# Nanobody designs against nucleoredoxin-like protein 2

The target is isoform 2 of nucleoredoxin-like protein 2 (Amniota), possibly a single domain of it.

Target sequence: MVDVLGGRRLVTREGTVVEAEVALQNKVVALYFAAGRCSPSRDFTPLLCDFYTELVSEARRPAPFEVVFVSADGSAEEMLDFMRELHGSWLALPFHDPYRQ

Starting nanobody, numbered sequentially along the chain: QVQLVESGGGLVQPGGRLRLSCAASGFKYPLYKMQWYRQSPGTERELVAAIPTLFGITDYGDSVKGRFTISRDNAKTTVYLEMNSLKPEDTATYYCSARQRGKDYWGRGTQVTVSS

Here is the predicted structure of the unmutated complex.
């Protein structure tokens, strides 16, 4: 997974930019394709968030696991709204990154 | 609005069995997992069993493994605790619990008393 995203930058929900290779090293990476207007995404995202929070964010020994959100939203604004409303503290591919397509 | 409601507690003799239920309602999002905890006077709450909704594994406290079974109604957000081979040390208030979006939710509890 790191090889596929190597050389790219990822963003946190808060807008902080990180290098994919550094952020994803030695981790199991889940690519999460979703859109905020999609009902299955809206139902699944809270479950994934609570799972991620227990496994990584609040764990005493965080699992070597990361989520990279790949947006299918229609605009960067819709992507950010979705992330702010339902996402956990995982990473995302920037909306304008050509690899998102 | 948001509620977890336990039922099924009662008085039972050692070696007996009980089935507890927990009905969840009013939650805005699906629950990642639901849990049973118990507490006797003068002790801290302890995990009895946990069941995930989609992913994760069912978990049991060491003292109840092999005797208790947690299960879920697939059509609804109701969770059950089948309690077999009950012992006096199982006497406690049993609480249903869930965590969603960083908040902990607890039911009011149901009393289980195992006594001759």

All structures and effects here come from comparing computed predictions, and none has been measured.

## 1. L54Q

The starting nanobody serves as the first template, meaning the best design so far. L54Q replaces its Leu54, a CDR2 residue that rests against the target's Phe44 and Leu47.

The replacement leaves the predicted hold on the target about as it was, and the template stays. Gln54 keeps the Leu47 contact but loses Phe44, which suggests that this position tolerates a neutral polar side chain.

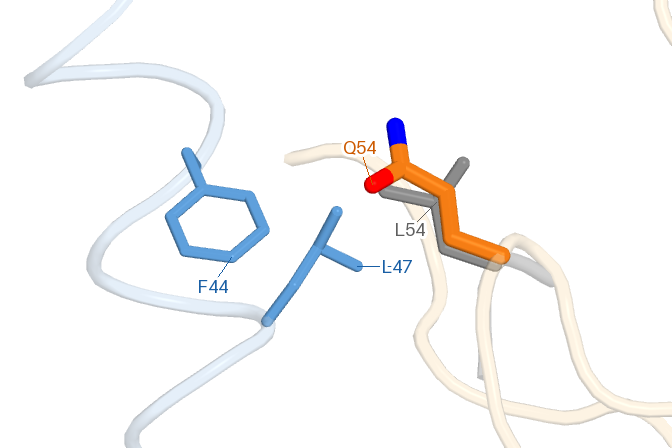
L54Q beside target Phe44 and Leu47, with the old side chain gray, the new one orange and target residues blue. The close-ups each come from a single predicted structure, whose polar contacts are dashed; some don't hold up in repeat predictions, and the text doesn't count them.

## 2. Y29G, L31W, Y32R, R101Y

In CDR1, Tyr29 lies against target Pro46 and Leu86, Leu31 grazes Leu47, and Tyr32 contacts Asp50 and Phe51 while hydrogen-bonding to Glu54. In CDR3, Arg101 leans on target Leu86, bonds to the Glu85 and Leu86 backbone, and makes a backbone hydrogen bond with Asp50.

Replacing all four is likely a major setback. No reliable binding mode emerges. Removing two aromatic rings and the arginine probably dismantles much of the interface, though no single replacement can be blamed.

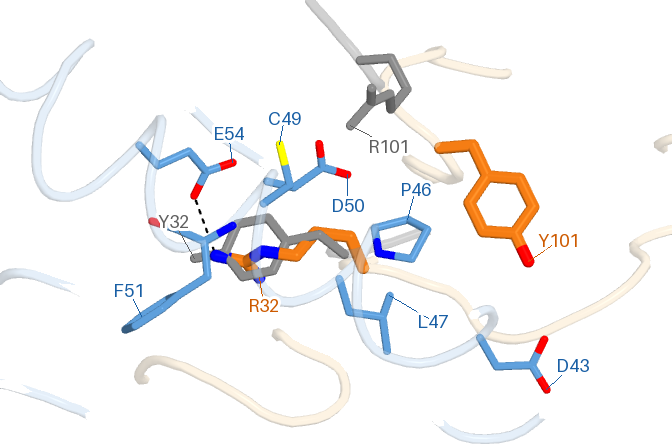
Y32R and R101Y with target residues including Asp50, Phe51 and Glu54.

## 3. P30V

The binder's Pro30, in CDR1, sits against target Leu47.

The P30V variant should bind far less tightly than the template. The model cannot place it with confidence. Valine is also small and nonpolar, so the cause may be loop shape, which proline constrains.

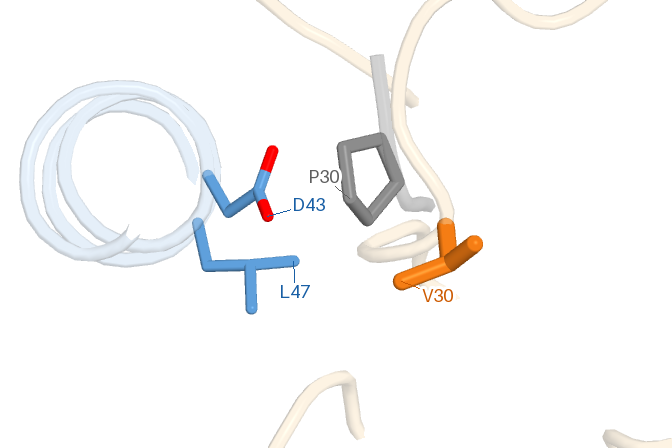
P30V laid onto the template's pose, near target Asp43 and Leu47.

## 4. Y32F, F55V

Y32F removes the hydroxyl from the tyrosine that hydrogen-bonds to target Glu54. F55V shrinks a CDR2 residue that contacts target Phe44 and Phe51.

Next to the template, this variant is predicted to bind worse. Its position on the target is uncertain. Losing the hydrogen bond, the aromatic packing or both could be responsible.

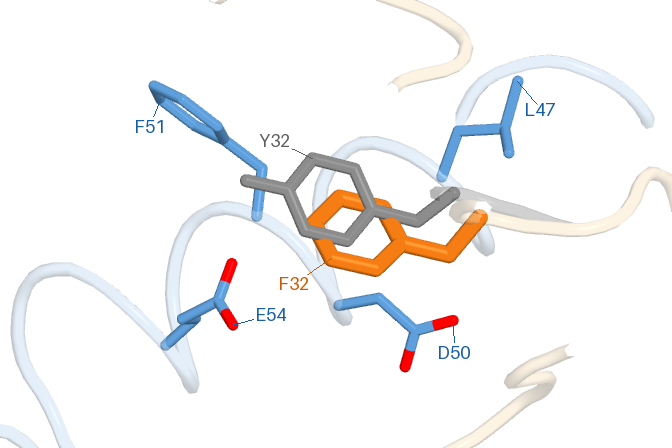
Y32F among target Leu47, Asp50, Phe51 and Glu54.

## 5. Y32N

Tyr32 is now replaced alone. It spans Asp50, Phe51 and Glu54 on a target helix.

Y32N leaves the predicted hold much looser than the template's, with no dependable pose. Asparagine can donate hydrogen bonds, but is probably too short to both cover Phe51 and reach Glu54.

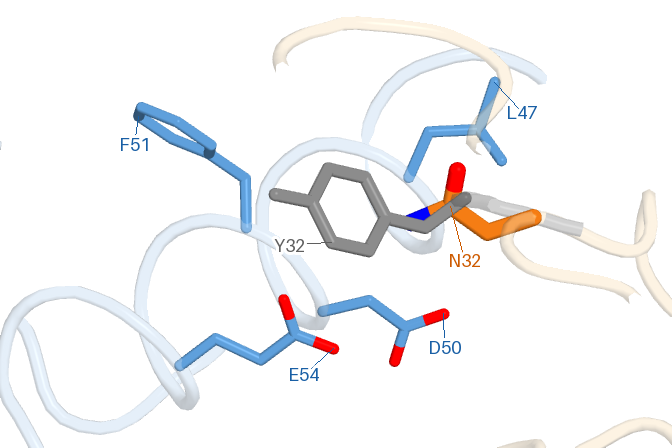
Y32N facing target Leu47, Asp50, Phe51 and Glu54.

## 6. P52R

The binder's Pro52, in CDR2, has no consistent contact with the target.

P52R is likely an improvement, and this design becomes the template. Arg52 forms a salt bridge with target Glu54, which already pairs with the binder's Lys33. Nearby, binder Leu54 gains contact with target Phe51, while Phe55 loses Phe44. A second positive charge at the exposed carboxylate plausibly explains the gain.

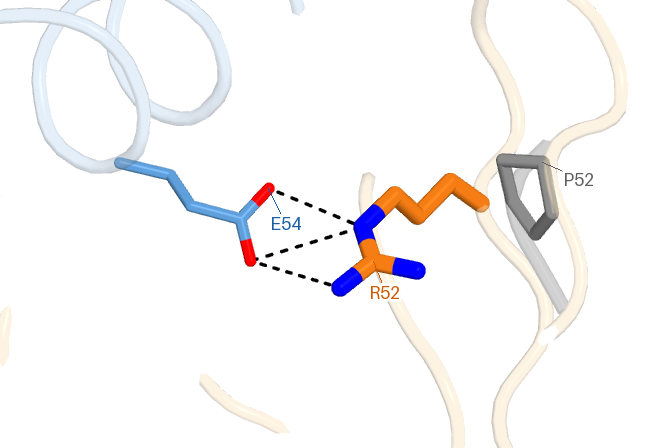
P52R next to target Glu54.

## 7. Y32G

In the new template, Tyr32 touches target Leu47 as well as Asp50, Phe51 and Glu54. Y32G deletes its side chain.

The variant should bind less tightly than the template. Gly32 only brushes Leu47 and Asp50, and the binder's Arg101 loses its hydrogen bond to the target's Leu86 backbone. The missing ring and hydroxyl are the likely cause. The penalty is milder than for Y32N, but the templates differ.

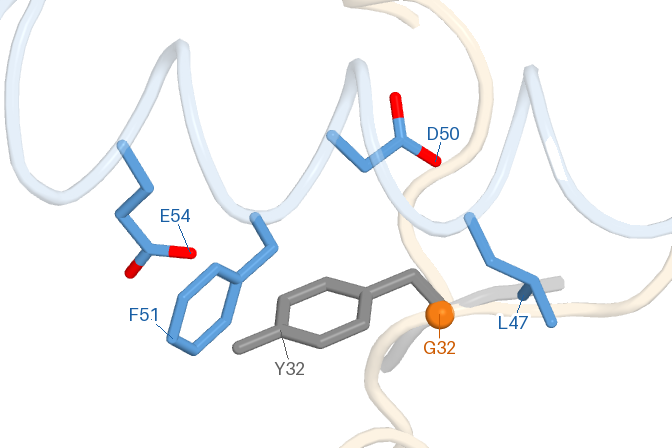
Y32G with target Leu47, Asp50, Phe51 and Glu54.

## 8. T58I, G102K

Neither the binder's Thr58 in CDR2 nor its Gly102 in CDR3 touches the target consistently.

Next to the template, the double variant is predicted to bind better, and both replacements are carried forward. Lys102 now lies against target Thr53, while Ile58 makes no regular contact. Lysine's long chain may add useful packing, and its charge suits an acidic helix, but this design cannot separate the two replacements.

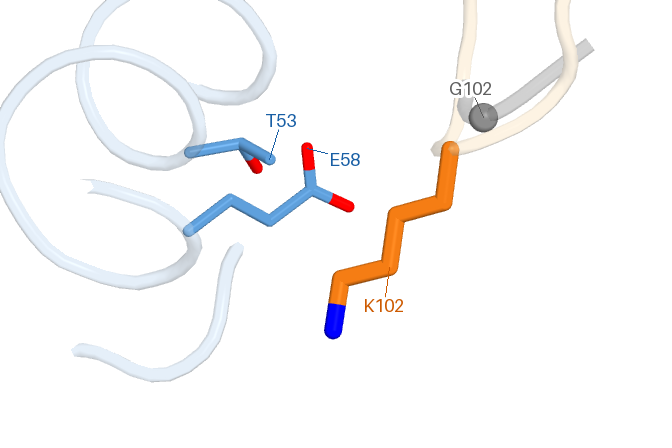
G102K near target Thr53 and Glu58.

## 9. L31P, R52Y, R101Q, K102G

Leu31 skims target Leu47, Arg52 pairs with Glu54, Arg101 engages Asp50, Glu85 and Leu86, and Lys102 rests on Thr53.

These replacements leave the predicted hold far looser than the template's. No convincing complex is found. Three positive charges disappear opposite an acidic surface, and the proline may distort CDR1; any of these could contribute.

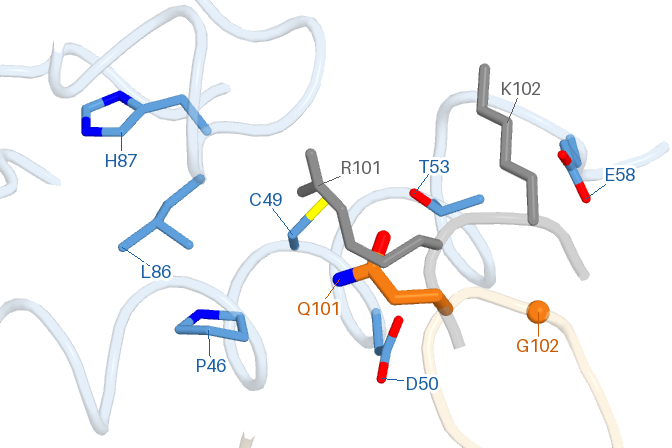
R101Q and K102G with target residues including Asp50, Thr53 and Leu86.

## 10. K102T

K102T shortens and neutralizes the CDR3 lysine that contacts target Thr53.

It is likely a setback. Thr102 still touches Thr53 and adds a backbone hydrogen bond with target Asp50. However, binder Tyr32 loses target Leu47, and Arg101 loses its bond to the Leu86 backbone. Merely touching Thr53 seems insufficient, so lysine's length or charge probably matters.

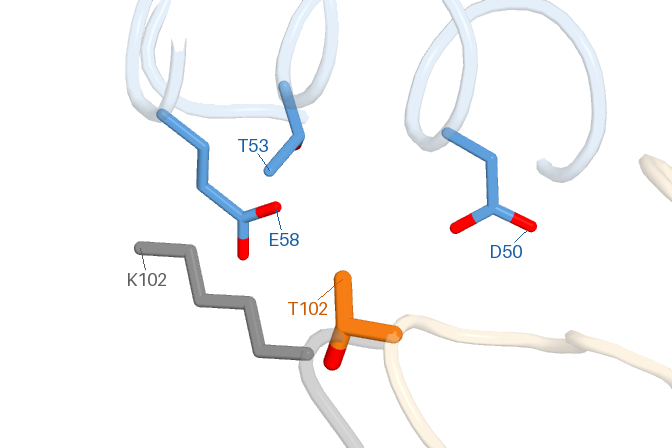
K102T beside target Asp50, Thr53 and Glu58.

## 11. F55G, R101L

The binder's Phe55 lies against target Phe51. Arg101 hydrogen-bonds with target Asp50, Glu85 and Leu86, and also packs against Leu86.

This variant should bind much less tightly than the template. It has no trustworthy pose. Giving up a ring and arginine's side-chain hydrogen bonds together may cost too much with the loops as they stand.

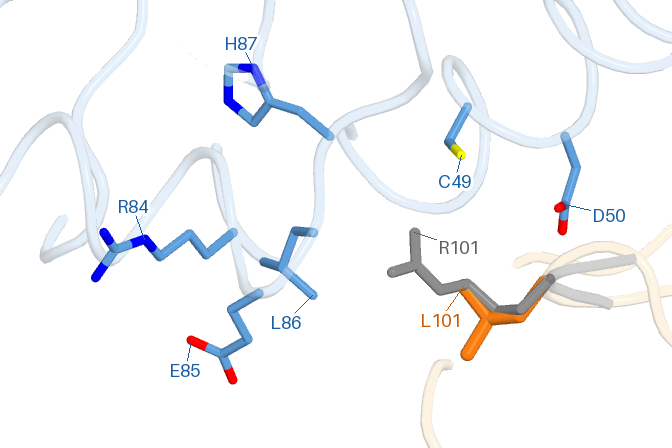
R101L laid onto the template's pose, near target Cys49, Asp50, Glu85 and Leu86.

## 12. Y32I, K33R, R52K, R101Y

The binder's Tyr32, Lys33 and Arg52 all bond to target Glu54, and Arg101 reaches Asp50, Glu85 and Leu86.

Next to the template, the variant is predicted to bind far worse, and its placement is unresolved. The lysine and arginine swaps preserve charge, but every polar partner of Glu54 changes at once, along with a CDR3 contact. The individual costs are unknown.

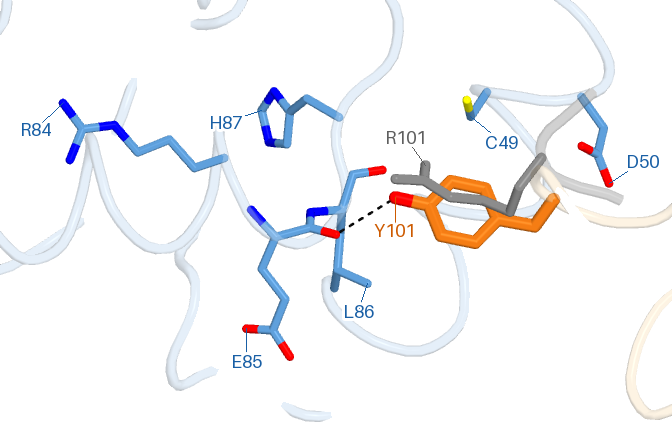
R101Y with target residues including Cys49, Asp50, Glu85 and Leu86.

## 13. P30N

P30N puts a polar side chain in place of the CDR1 proline that contacts target Leu47.

It leaves the predicted hold looser than the template's. Asn30 keeps the Leu47 contact, and binder Lys102 gains a backbone hydrogen bond with target Asp50. But Tyr32 slips off Leu47, and Arg101 loses its bond to the Leu86 backbone. In this setting, proline may help keep the loops seated.

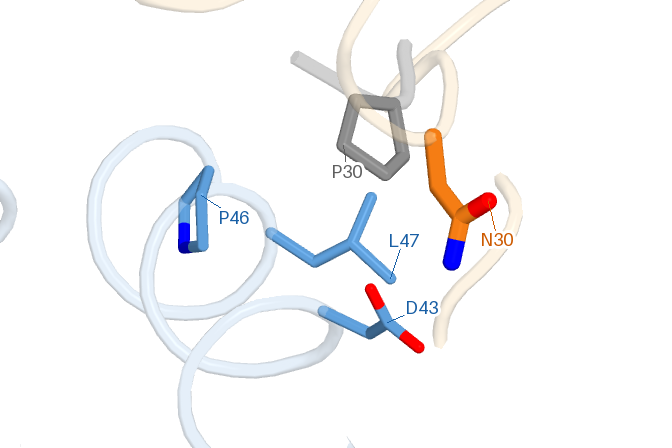
P30N near target Asp43, Pro46 and Leu47.

## 14. P30N, L31I, F55G, R101L

The replacements from designs 11 and 13 are combined with L31I. In the template, Pro30 contacts target Leu47 and Leu31 grazes it, Phe55 meets Phe51, and Arg101 engages Asp50, Glu85 and Leu86.

The combination is likely an improvement, and it becomes the template. Asn30 keeps Leu47 and hydrogen-bonds to the target's Asp43 backbone. Leu101 nestles against Pro46, Cys49 and Leu86, retaining the backbone bond with Asp50. Ile31 and Gly55 make only glancing contacts.

Elsewhere, binder Tyr29 gains a hydrogen bond to target Glu85, and Tyr32 loses Leu47. Lys102 picks up target Cys49, though it also approaches the like-charged Arg13.

Three of these replacements appeared in weaker designs, so their effects seem to depend on one another or on L31I, which is never tested alone. An adjusted CDR1 may let leucine settle into the nonpolar patch.

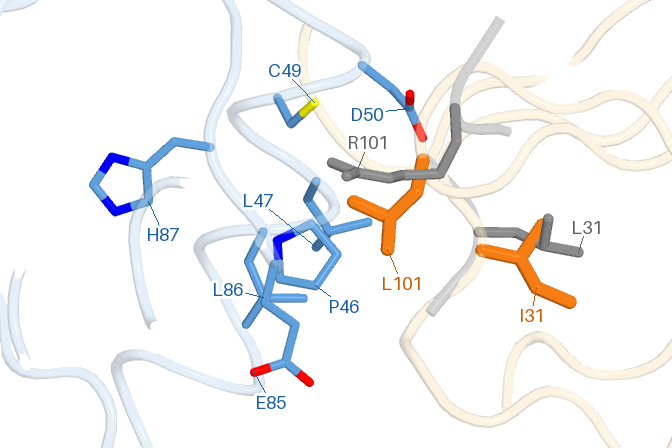
R101L and L31I with target residues including Pro46, Leu47, Cys49 and Leu86.

## 15. N30R, Y32W, L54E, R99Y

Asn30 bonds to the target's Asp43 backbone, and Tyr32 covers Asp50, Phe51 and Glu54. Binder Leu54 contacts target Phe44, Leu47 and Phe51, while Arg99 in CDR3 forms a salt bridge with Glu58.

The variant should bind far less tightly than the template. The prediction settles on no clear pose. Possible causes include a carboxylate facing a hydrophobic patch, a lost salt bridge and crowding in CDR1.

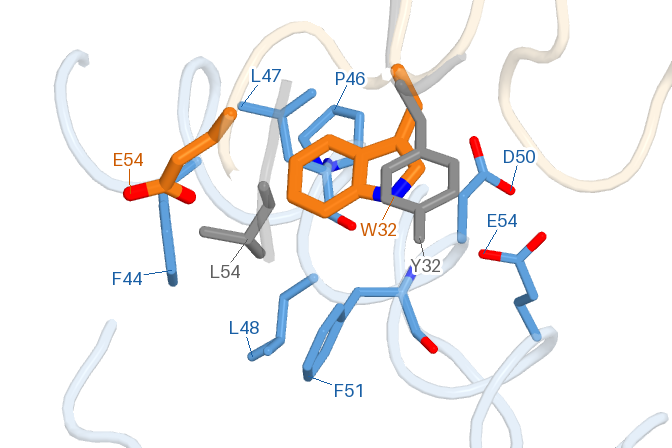
L54E and Y32W laid onto the template's pose, near target Phe44, Leu47, Phe51 and Glu54.

## 16. L101T

The binder's Leu101 sits against target Pro46, Cys49 and Leu86 and makes a backbone hydrogen bond with Asp50.

Next to the template, the L101T variant is predicted to bind worse. Thr101 keeps the hydrogen bond but loses all three packing contacts. This single replacement suggests that the patch needs a side chain with more nonpolar reach.

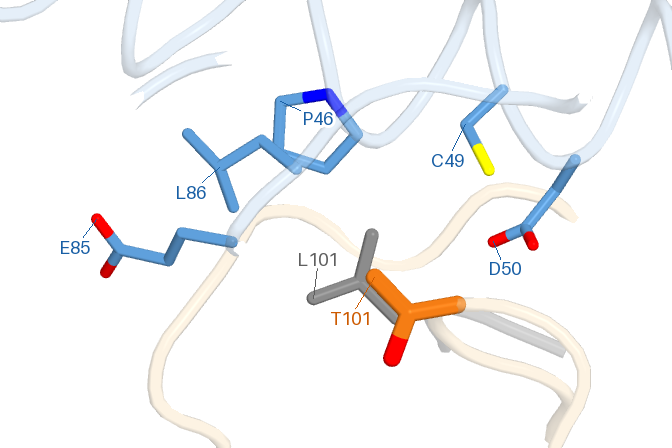
L101T facing target Pro46, Cys49, Asp50, Glu85 and Leu86.

## 17. N30P, I31L, R52P, K102G

Four positions revert to their starting residues. In the template, Asn30 contacts target Asp43 and Leu47, Ile31 skims Leu47, and Arg52 pairs with Glu54. Lys102 touches Cys49, Asp50 and Thr53, close to Arg13.

The reversions leave the predicted hold much looser. Pro30 touches Asp43 and Leu47 without the hydrogen bond, Leu31 still skims Leu47, Pro52 loses the salt bridge, and Gly102 keeps only the backbone bond with Asp50. Binder Thr53 and Leu54 also lose target Leu47 and Phe44, respectively. Together these losses apparently outweigh any relief from repulsion by Arg13.

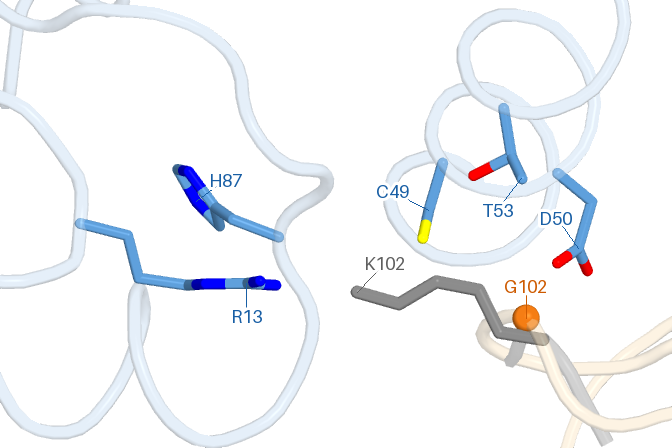
K102G with target Arg13, Cys49, Asp50, Thr53 and His87.

## 18. N30P, G55F, L101Q, K102G

Asn30 bonds to the target's Asp43 backbone, and Gly55 just reaches Phe51. Leu101 and Lys102 together cover target Pro46, Cys49, Asp50, Thr53 and Leu86.

This set is likely a setback against the template. Pro30 retains Leu47 and Phe55 packs against Phe51, but Gln101 keeps only the Asp50 backbone bond, and Gly102 has no lasting contact. Binder Tyr29 also loses its bond to target Glu85. The restored ring seemingly cannot offset the losses in CDR1 and CDR3.

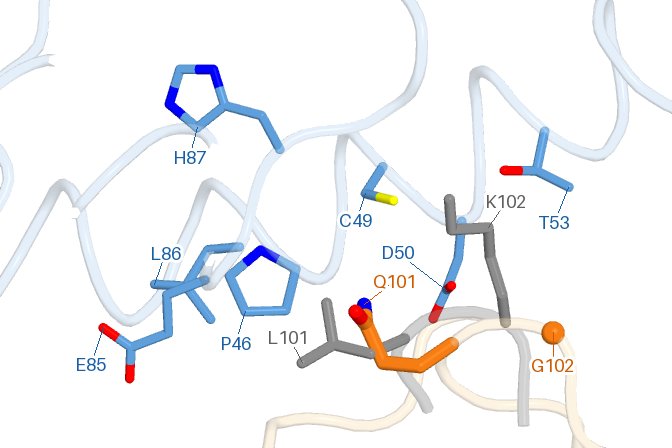
L101Q and K102G with target residues including Pro46, Cys49, Thr53 and Leu86.

## The best design

Design 14 is the best overall, carrying P30N, L31I, P52R, F55G, T58I, R101L and G102K. It is predicted to bind far better than the starting nanobody, with a confidently modelled interface.

Final sequence: QVQLVESGGGLVQPGGRLRLSCAASGFKYNIYKMQWYRQSPGTERELVAAIRTLGGIIDYGDSVKGRFTISRDNAKTTVYLEMNSLKPEDTATYYCSARQLKKDYWGRGTQVTVSS

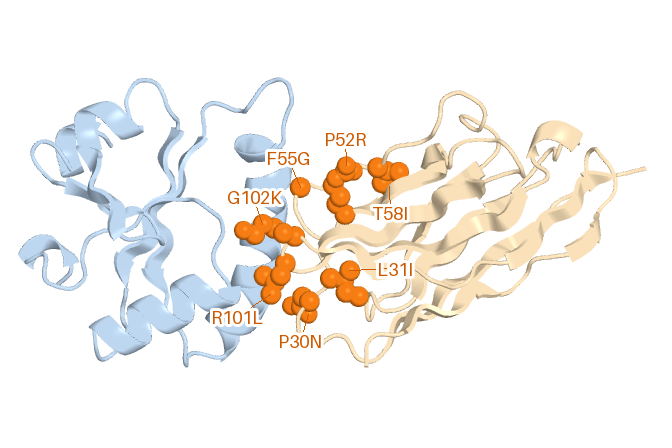
The final complex, with the target pale blue, the binder pale orange and side chains that differ from the start as orange spheres.

## What the target wants

The predictions favor a binder that covers the nonpolar face of the target helix around Leu47 and Phe51 and meets its acidic residues with positive charge. Tyrosine at binder position 32 does double duty, packing on Phe51 and hydrogen-bonding to Glu54, and every design that replaces it is predicted to be weaker. Lys33 and Arg52 pair with target Glu54, and Arg99 with Glu58. Of these three, only Arg52 is tested alone.

In the final setting, position 101 favors leucine over threonine for the patch formed by target Pro46, Cys49 and Leu86, with Tyr29 covering the same area. Lysine is preferred to threonine at 102. Binder Leu54 suits the target's Phe44, Leu47 and Phe51, although glutamine is tolerated in the starting design.

The predictions argue against small side chains at 32, valine at 30 and stripping several positive charges at once. Asn30, Gly55 and Leu101 are best kept together with Ile31, since they are favored as a set but not in the smaller subsets tried.